# Side-chain chemistry at a nanobody interface with a bacterial monooxygenase reductase

A surface that mixes hydrocarbon with charged side chains and exposed backbone poses a double problem: a binder must cover the nonpolar parts while compensating the polar groups for the water they lose. The site considered here is such a surface, formed by helices, strands and loops of the reductase component of bacterial 3-hydroxy-9,10-secoandrosta-1,3,5(10)-triene-9,17-dione monooxygenase.

Target sequence: MTQAFDPQQFRAALGQFATGIAVVTAVGPEGRPAGVTVNSFASVSLDPPLVLWCLAHKAATMPVFQAAGHFAVNILAADQVEFSNRFALPQADRFAGVDWTPGLGGAPLLDGCCARLECRAETRHGAGDHVIFVGRVERLAREERPPLIYHASRYGALAELPAAPKVAQTPM

Starting design, a nanobody (VHH) of 116 residues: QLQLVESGGGLVQAGGSLRLSCTASGSTGAMGWFRQGPGKEREFVAYIDFYGILIYYADSVKGRFTISRDNAKNTLYLQMNSLKSEDTAVYYCAAQDPYFIQIWVWGKGTRVTVSS

Backbone model:
Amino acid sequence: MTQAFDPQQFRAALGQFATGIAVVTAVGPEGRPAGVTVNSFASVSLDPPLVLWCLAHKAATMPVFQAAGHFAVNILAADQVEFSNRFALPQADRFAGVDWTPGLGGAPLLDGCCARLECRAETRHGAGDHVIFVGRVERLAREERPPLIYHASRYGALAELPAAPKVAQTPM
Amino acid sequence: QLQLVESGGGLVQAGGSLRLSCTASGSTGAMGWFRQGPGKEREFVAYIDFYGILIYYADSVKGRFTISRDNAKNTLYLQMNSLKSEDTAVYYCAAQDPYFIQIWVWGKGTRVTVSS
């Protein structure tokens, strides 16, 4: 059955939905750190506090994330394009020279991020050529830093819309 | 489904130059060159984003190699100058999926041999 669109049209349409960028981290066998850059992060639930992200079946890090009891979502700041590239590029040692600290379950925490969400692995769902990973957030940290944006295959920065006029408050 | 075909490899004397090409069968995001020397793991060489604004090189090739791309032809280039015996490797083209930032596709590679 022929689809009404081709894969290039689908990717172009998906690209219109601007996202942040995260590096998802965990530890594998022997305590070796693993990390992968994704633009597939989303919120799921407030109670319980759940998030999701998606990873391709063919990703080299898939065995680590399938086995991991914990992972961290390191939401990148605008000045962290280098981290985005490092954990997206297929390299043998993504952590060489990277400063990180172990979080819950040993998952690497990266410095300078907008936020870090430390998750217990909740569920995993096969979905076509990806796996959806659902995590329960057990610990978090947030910094007020400009986020790194991804749109139409390009890195971008956040621009604020003009602020609405504030309503005057009655003096006390 | 995306296919990458490298060309331009060969035998060259030290100090010489070579230009590699890689043609993609469709649109890509970022692209890059990697190489694997004898008995070594594959290593990063150069990266270029879709618009050619963000460009990175490995320290070992900086100043000698230049990456570029022609999006109208879906083609990536690597101009290699001042070649050294240490540059001997199979060179692989890699292309990032235009949407899924973590997905990369690899070419079959082209061999570059630098003789002293």
């Amino acid at each position: 059955m022929t689809q009404a669109f081709d894969p290039q049209q689908f990717r172009a349409a998906l690209g219109q939905f601007a996202t942040g960028i995260a590096v998802v981290t965990a530890v594998g066998p022997e305590g070796r750190p693993a990390g992968v850059t994704v633009n597939s992060f989303a919120s799921v639930s407030l109670d319980p506090p759940l998030v999701l992200w998606c990873l391709a079946h063919k990703a080299a890090t898939m065995p680590v994330f399938q086995a991991a009891g914990h992972f961290a979502v390191n939401i990148l700041a605008a000045d962290q394009v280098e981290f985005s590239n490092r954990f997206a590029l297929p390299q043998a040692d993504r952590f060489a020279g990277v400063d990180w600290t172990p979080g819950l379950g040993g998952a690497p925490l990266l410095d300078g991020c907008c936020a870090r969400l430390e998750c217990r692995a909740e569920t995993r769902h096969g979905a076509g050529d990806h796996v959806i990973f659902v995590g329960r957030v057990e610990r978090l940290a947030r910094e007020e830093r400009p986020p790194l944006i991804y749109h139409a295959s390009r890195y971008g920065a956040l621009a604020e819309l003009p602020a609405a006029p504030k309503v005057a408050q009655t003096p006390m | 489904q995306l296919q990458l075909v490298e060309s331009g490899g060969g035998l060259v004397q030290a100090g010489g130059s070579l230009r590699l090409s890689c043609t993609a069968s469709g649109s890509t995001g970022a692209m890059g060159w990697f190489r694997q020397g004898p008995g070594k793991e594959r290593e990063f060489v150069a990266y270029i984003d879709f618009y050619g604004i963000l460009i990175y090189y490995a320290d070992s090739v900086k100043g000698r190699f230049t990456i570029s791309r022609d999006n109208a032809k879906n083609t990536l280039y690597l101009q290699m100058n001042s070649l050294k015996s240490e540059d001997t490797a199979v060179y692989y083209c890699a292309a990032q999926d235009p949407y899924f930032i973590q997905i990369w596709v690899w070419g079959k590679g082209t061999r570059v041999t630098v003789s002293s």

All structures and effects on binding described here are computed predictions, not laboratory measurements. Each variant is made from the running best and ranked against it. Residues are numbered sequentially along each chain, without an antibody numbering scheme.

## 1. p.Tyr56Asn + p.Trp104Leu

In the starting design, binder Tyr56 lies against target Asn85 and hydrogen-bonds to it. Binder Trp104 covers target Leu89 and Pro90 and bonds to the backbone of Ala88.

Together the edits are predicted to be deleterious, and the starting design remains the running best. No reliable complex emerges. Leucine lacks the indole's breadth and its hydrogen-bond donor, while asparagine has less reach than tyrosine, so either edit could be responsible.

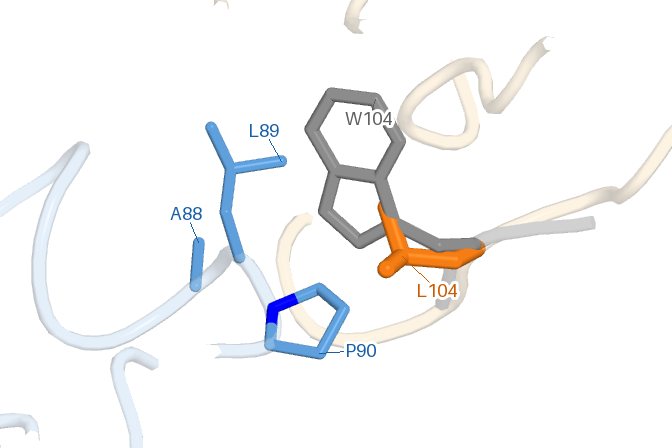
The p.Trp104Leu edit beside target Ala88, Leu89 and Pro90, with the old side chain gray, the new one orange and target residues blue. The close-ups each come from a single predicted structure, whose polar contacts are dashed; the text goes by what most predictions agree on, which may be fewer bonds.

## 2. p.Ile101Ser

Binder Ile101 sits among target Thr37, Val38, Asn39, Tyr150 and Tyr155, mostly strand residues, and makes a backbone hydrogen bond to Asn39.

The serine variant is predicted to bind far worse and is discarded. Its placement on the target is uncertain, but a small hydroxyl-bearing side chain probably cannot replace the nonpolar surface that isoleucine buries.

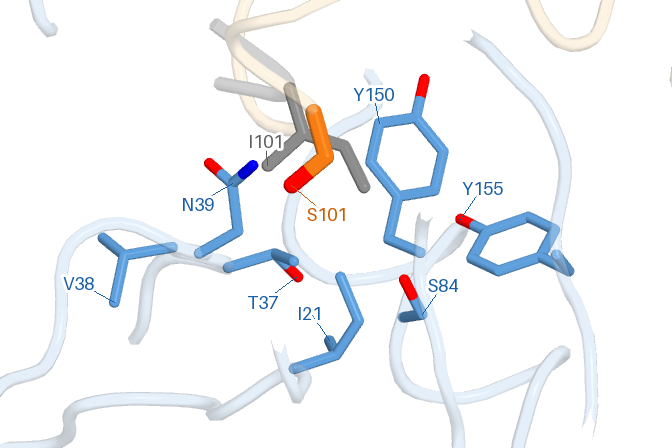
The p.Ile101Ser edit among target residues including Thr37, Val38, Asn39, Tyr150 and Tyr155.

## 3. p.Ile101Leu

The same isoleucine, lodged between target residues 37–39 and the two tyrosines, now becomes its isomer.

This edit is predicted to be neutral, and Ile101 stays. Leucine touches target Asn39 and Tyr150 but lacks the other contacts, including the backbone hydrogen bond. That it fares about as well suggests that hydrophobic bulk matters more here than the exact contacts.

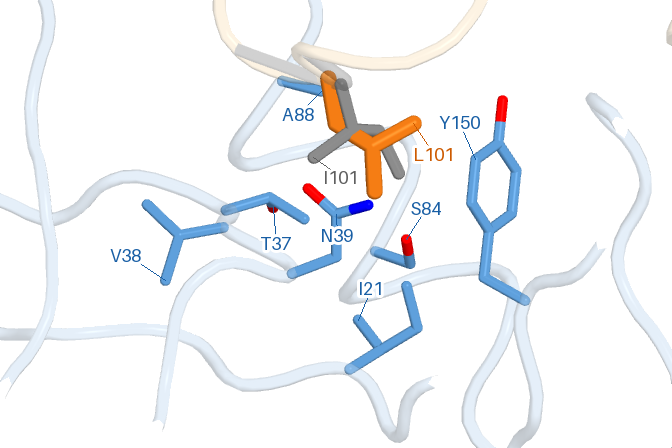
The p.Ile101Leu edit with nearby target residues including Ile21, Thr37, Asn39 and Tyr150.

## 4. p.Tyr51Asp

Binder Tyr51 rests against Arg154, on a target strand, and hydrogen-bonds to it.

Aspartate is predicted to be beneficial, and this variant becomes the running best. Asp51 keeps contact with the arginine and forms a salt bridge to it. Elsewhere, binder Phe50 now meets target Ser153, and binder Gln102 meets target Val36. A carboxylate probably complements the positive guanidinium better than a neutral phenol does.

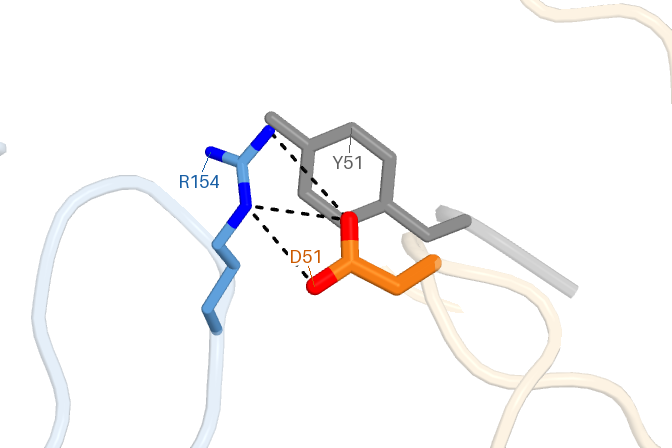
The p.Tyr51Asp edit beside target Arg154.

## 5. p.Phe100Tyr + p.Ile103Glu

Binder Phe100 leans on target His130, while binder Ile103 touches target Ala56.

The variant is predicted to bind better, so both edits are carried forward. Tyr100 preserves the ring contact with His130, and Glu103 exchanges the alanine contact for a hydrogen bond to that same histidine. The new bond is a plausible source of the gain, although this comparison cannot separate the edits.

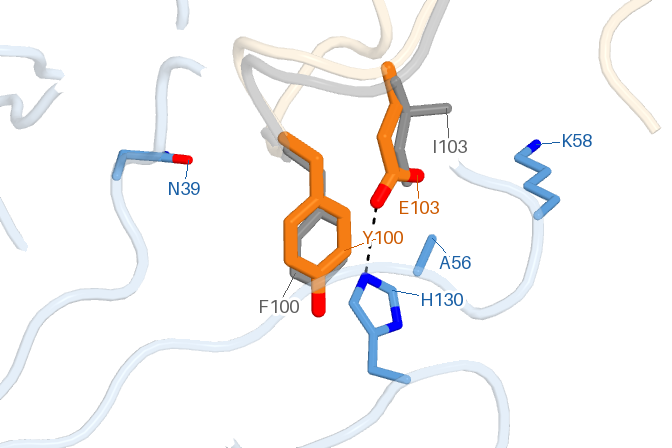
The p.Phe100Tyr + p.Ile103Glu edits with target Asn39, Ala56, Lys58 and His130.

## 6. p.Tyr100Thr + p.Glu103Asp

Both binder residues being replaced engage target His130, Tyr100 through packing and Glu103 through a hydrogen bond.

The pair is predicted to be strongly deleterious and is not kept. The complex is too uncertain for contacts to be assigned. Threonine removes the aromatic ring and aspartate shortens the acid by a methylene, so either or both may fall short of the histidine.

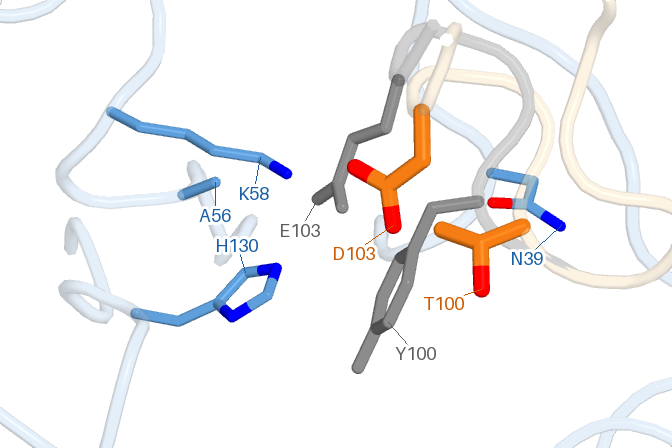
The p.Tyr100Thr + p.Glu103Asp edits with target Asn39, Ala56, Lys58 and His130.

## 7. p.Glu103Leu

Binder Glu103, the hydrogen-bond partner of target His130, changes alone while Tyr100 stays in place.

With leucine the design is predicted to bind worse, and glutamate is retained. Leu103 contacts target Ala56, as isoleucine did, and binder Ile101 loses a contact with target Ile21. This position apparently gains more from a polar bond to His130 than from covering the alanine, which supports a contribution from Glu103 in variant 5.

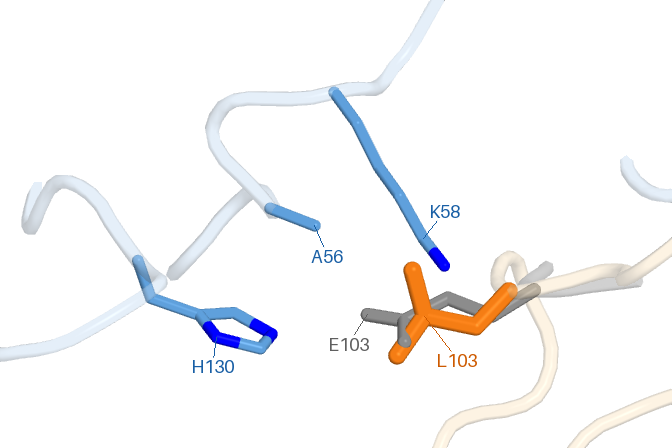
The p.Glu103Leu edit near target Ala56, Lys58 and His130.

## 8. p.Ile53Gly + p.Ile101Pro

Binder Ile53 has no persistent partner on the target. In the running best, Ile101 touches target Ile21, Thr37, Val38, Asn39, Tyr150 and Tyr155, with its backbone bonded to Asn39.

The combination is predicted to be deleterious and is set aside. Gly53 likewise makes no lasting contact, while Pro101 retains only packing against Thr37, Asn39 and Tyr150. Binder Gln102 gains contact with target Thr37, and binder Leu54 parts from target Tyr155. Proline is smaller, constrains the loop and has no backbone NH, any of which could matter, but added flexibility from glycine may also contribute.

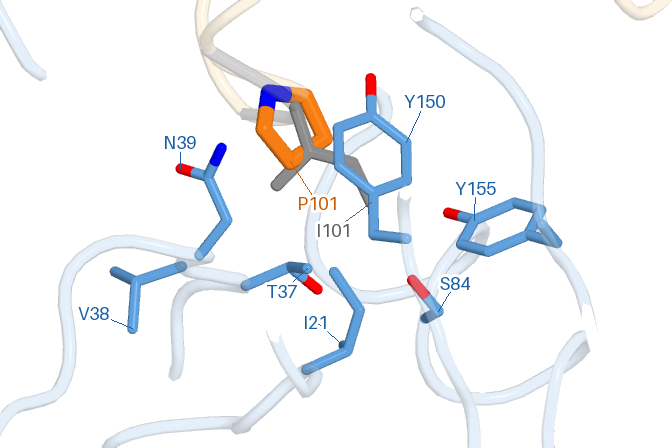
The p.Ile101Pro edit among target residues including Ile21, Thr37, Asn39, Tyr150 and Tyr155.

## 9. p.Gln96Phe + p.Tyr99Ile

Binder Gln96 only grazes target Tyr150. Binder Tyr99 lies across the target's helical residues Arg11, Leu14 and Gly15, and its backbone bonds to Asn39.

This variant is predicted to bind much worse, leaving the running best unchanged. No dependable arrangement of the two proteins is obtained. Isoleucine may cover the helix less well than a flat ring, or phenylalanine may crowd position 96.

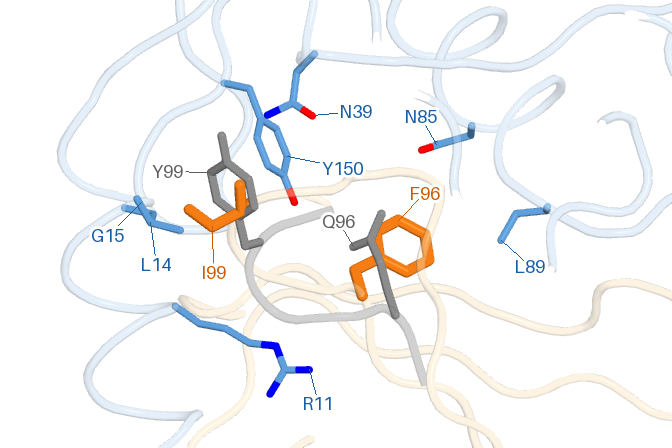
The p.Gln96Phe + p.Tyr99Ile edits with target residues including Arg11, Leu14, Gly15 and Tyr150.

## 10. p.Gln102Asn

Binder Gln102 rests on Val36 in a target strand, and the edit shortens it by a methylene while keeping the amide.

The change is predicted to be beneficial and enters the running best. Asn102 still touches Val36 and adds a hydrogen bond to the backbone of target Thr37. The shorter side chain probably presents its amide at a more suitable distance, with less flexibility to lose on binding.

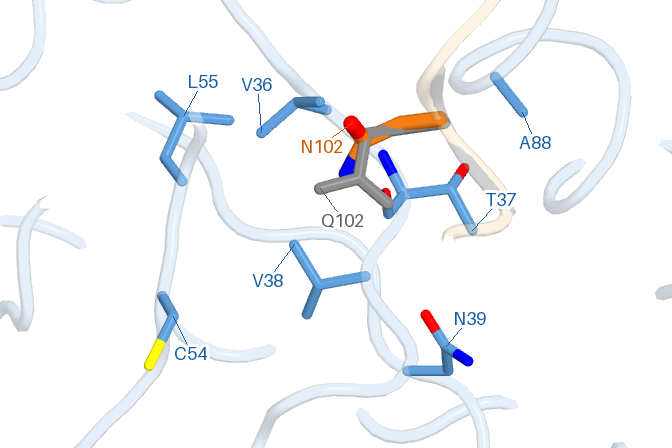
The p.Gln102Asn edit beside target residues including Val36, Thr37, Val38 and Asn39.

## 11. p.Asp51Trp + p.Pro98Val

Binder Asp51 forms the salt bridge with target Arg154. Binder Pro98 contacts target Arg11 and makes a backbone hydrogen bond to Ser153.

The doubly edited design is predicted to bind worse, and neither edit is kept. Val98 reproduces the proline's contacts, whereas Trp51 lies against Arg154 without pairing with its charge. Loss of the salt bridge would agree with variant 4, though removing proline could also loosen the loop.

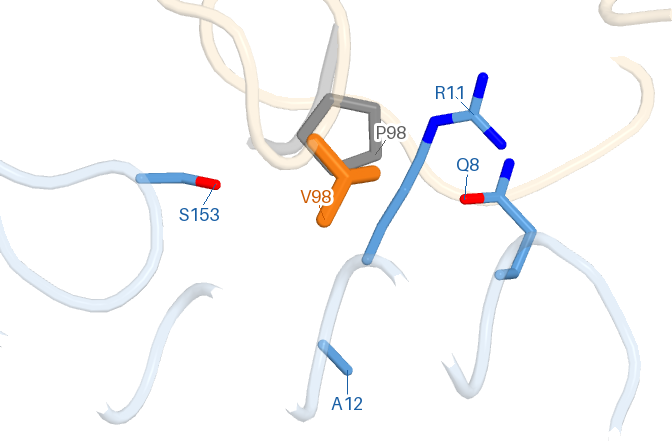
The p.Pro98Val edit with target Gln8, Arg11, Ala12 and Ser153.

## 12. p.Gly29Leu

Binder Gly29 makes only glancing contact with Ser153 in a target loop.

Leucine here is predicted to be strongly deleterious, so glycine stays. Leu29 presses against Ser153, but binder Ser27 loses its backbone bond to target Gln8, and binder Phe50 and Asp51 lose their packing against Arg154. Meanwhile, binder Phe34 and Phe44 meet target Leu89, and binder Glu41 meets Ala92. Such scattered changes suggest that the added bulk tilts the whole nanobody.

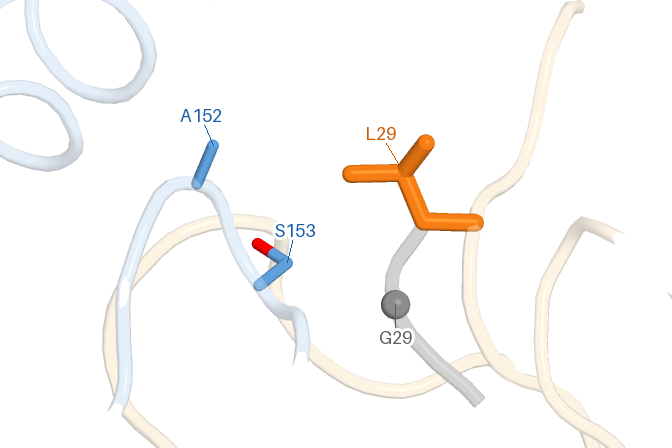
The p.Gly29Leu edit beside target Ala152 and Ser153.

## 13. p.Gln96Asn + p.Glu103Asp

Each edit removes a methylene, one from binder Gln96, which brushes target Tyr150, and one from binder Glu103, which bonds to target His130.

The result is predicted to bind far worse and is dropped. Asn96 remains marginal to Tyr150, while Asp103 leaves His130 for a salt bridge with target Lys58. The bond from binder Ser27 to target Gln8 also disappears. The lysine may be a poor substitute for the histidine, consistent with variant 6, but Asp103 is accompanied by another edit in both cases.

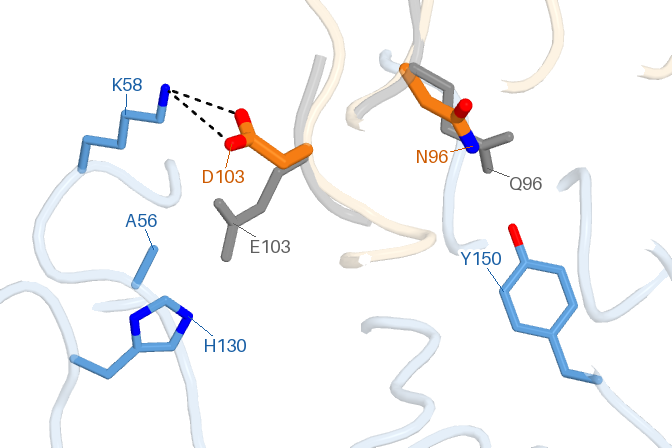
The p.Gln96Asn + p.Glu103Asp edits with target Ala56, Lys58, His130 and Tyr150.

## 14. p.Ile101Thr

Binder Ile101, still against target residues 37–39, Tyr150 and Tyr155, is exchanged for a smaller, polar residue with the same β-branching.

Threonine is predicted to be strongly deleterious and is not adopted. It touches only Asn39 and Tyr150, without the backbone bond. Binder Ser27 loses its bond to target Gln8, while binder Trp104 gains packing against Ala88. Leucine at 101 has the same partners yet is predicted to be neutral, so these local contacts do not explain the difference. As with serine, reduced nonpolar bulk and a buried hydroxyl are the likelier causes.

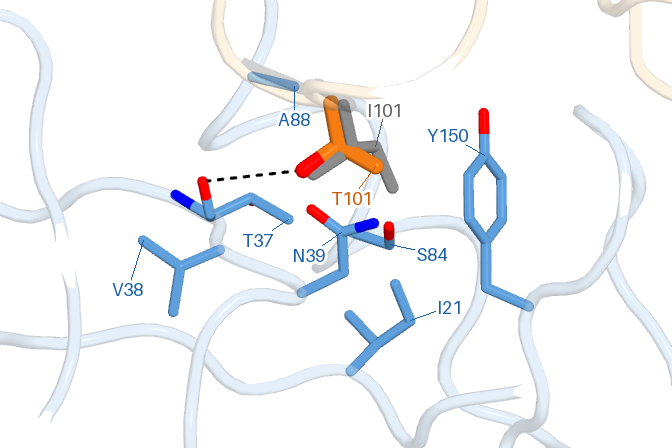
The p.Ile101Thr edit among target residues including Thr37, Val38, Asn39 and Tyr150.

## 15. p.Tyr47His

Binder Tyr47 hydrogen-bonds to target Asn85 and lies against both Asn85 and Leu89.

Histidine is predicted to be neutral, and the running best keeps tyrosine. His47 holds only the Leu89 contact, while binder Phe50 gains one with target Ser153. The bond to Asn85 may be worth little, or the adjustment elsewhere may offset its loss.

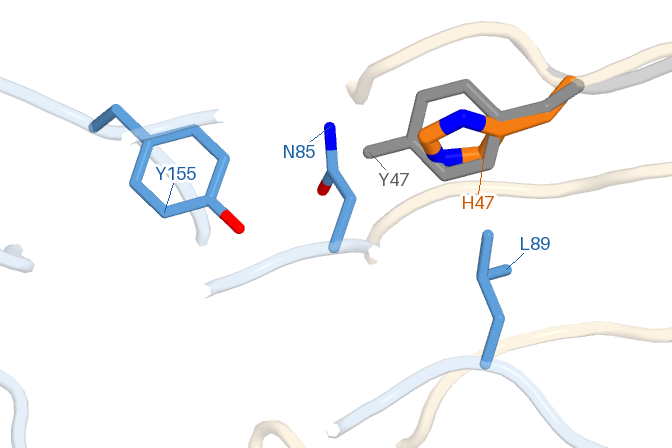
The p.Tyr47His edit with target Asn85, Leu89 and Tyr155.

## The final design and the preferences of the site

The overall best is variant 10, which carries p.Tyr51Asp + p.Phe100Tyr + p.Gln102Asn + p.Ile103Glu. It is predicted to bind far better than the starting design, and its interface is modelled with confidence.

Final sequence: QLQLVESGGGLVQAGGSLRLSCTASGSTGAMGWFRQGPGKEREFVAYIDFDGILIYYADSVKGRFTISRDNAKNTLYLQMNSLKSEDTAVYYCAAQDPYYINEWVWGKGTRVTVSS

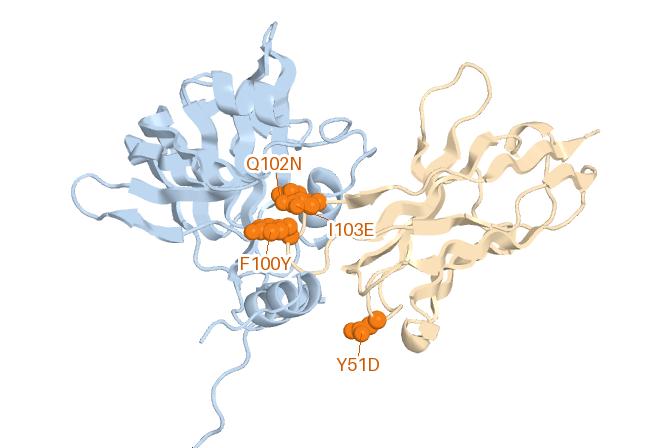
The whole final complex, with the target pale blue, the binder pale orange and the side chains that differ from the start as orange spheres.

The modelled interface rests largely on binder residues 97–106. Asp97 pairs with target Arg11, Pro98 and Tyr99 cover the same helix, and the backbones of Tyr99 and Ile101 bond to target Asn39. Binder Trp104 and Trp106, joined by Phe34 and Tyr47, cover the target loop at Leu89 and Pro90.

Within this arrangement, the predictions favor a bulky aliphatic residue at binder position 101, either isoleucine or leucine, an aspartate at 51 facing target Arg154, and a short amide at 102 for the backbone of target Thr37. At 103 they favor glutamate, which reaches target His130, over leucine. Position 47 accepts histidine as well as tyrosine. Keeping aromatic rings at 99, 100 and 104 also appears prudent, although that evidence comes only from paired edits.

The predictions most clearly disfavor small polar residues at 101 and leucine's bulk in place of Gly29. Less certainly, they argue against proline at 101 and a shortened acid at 103.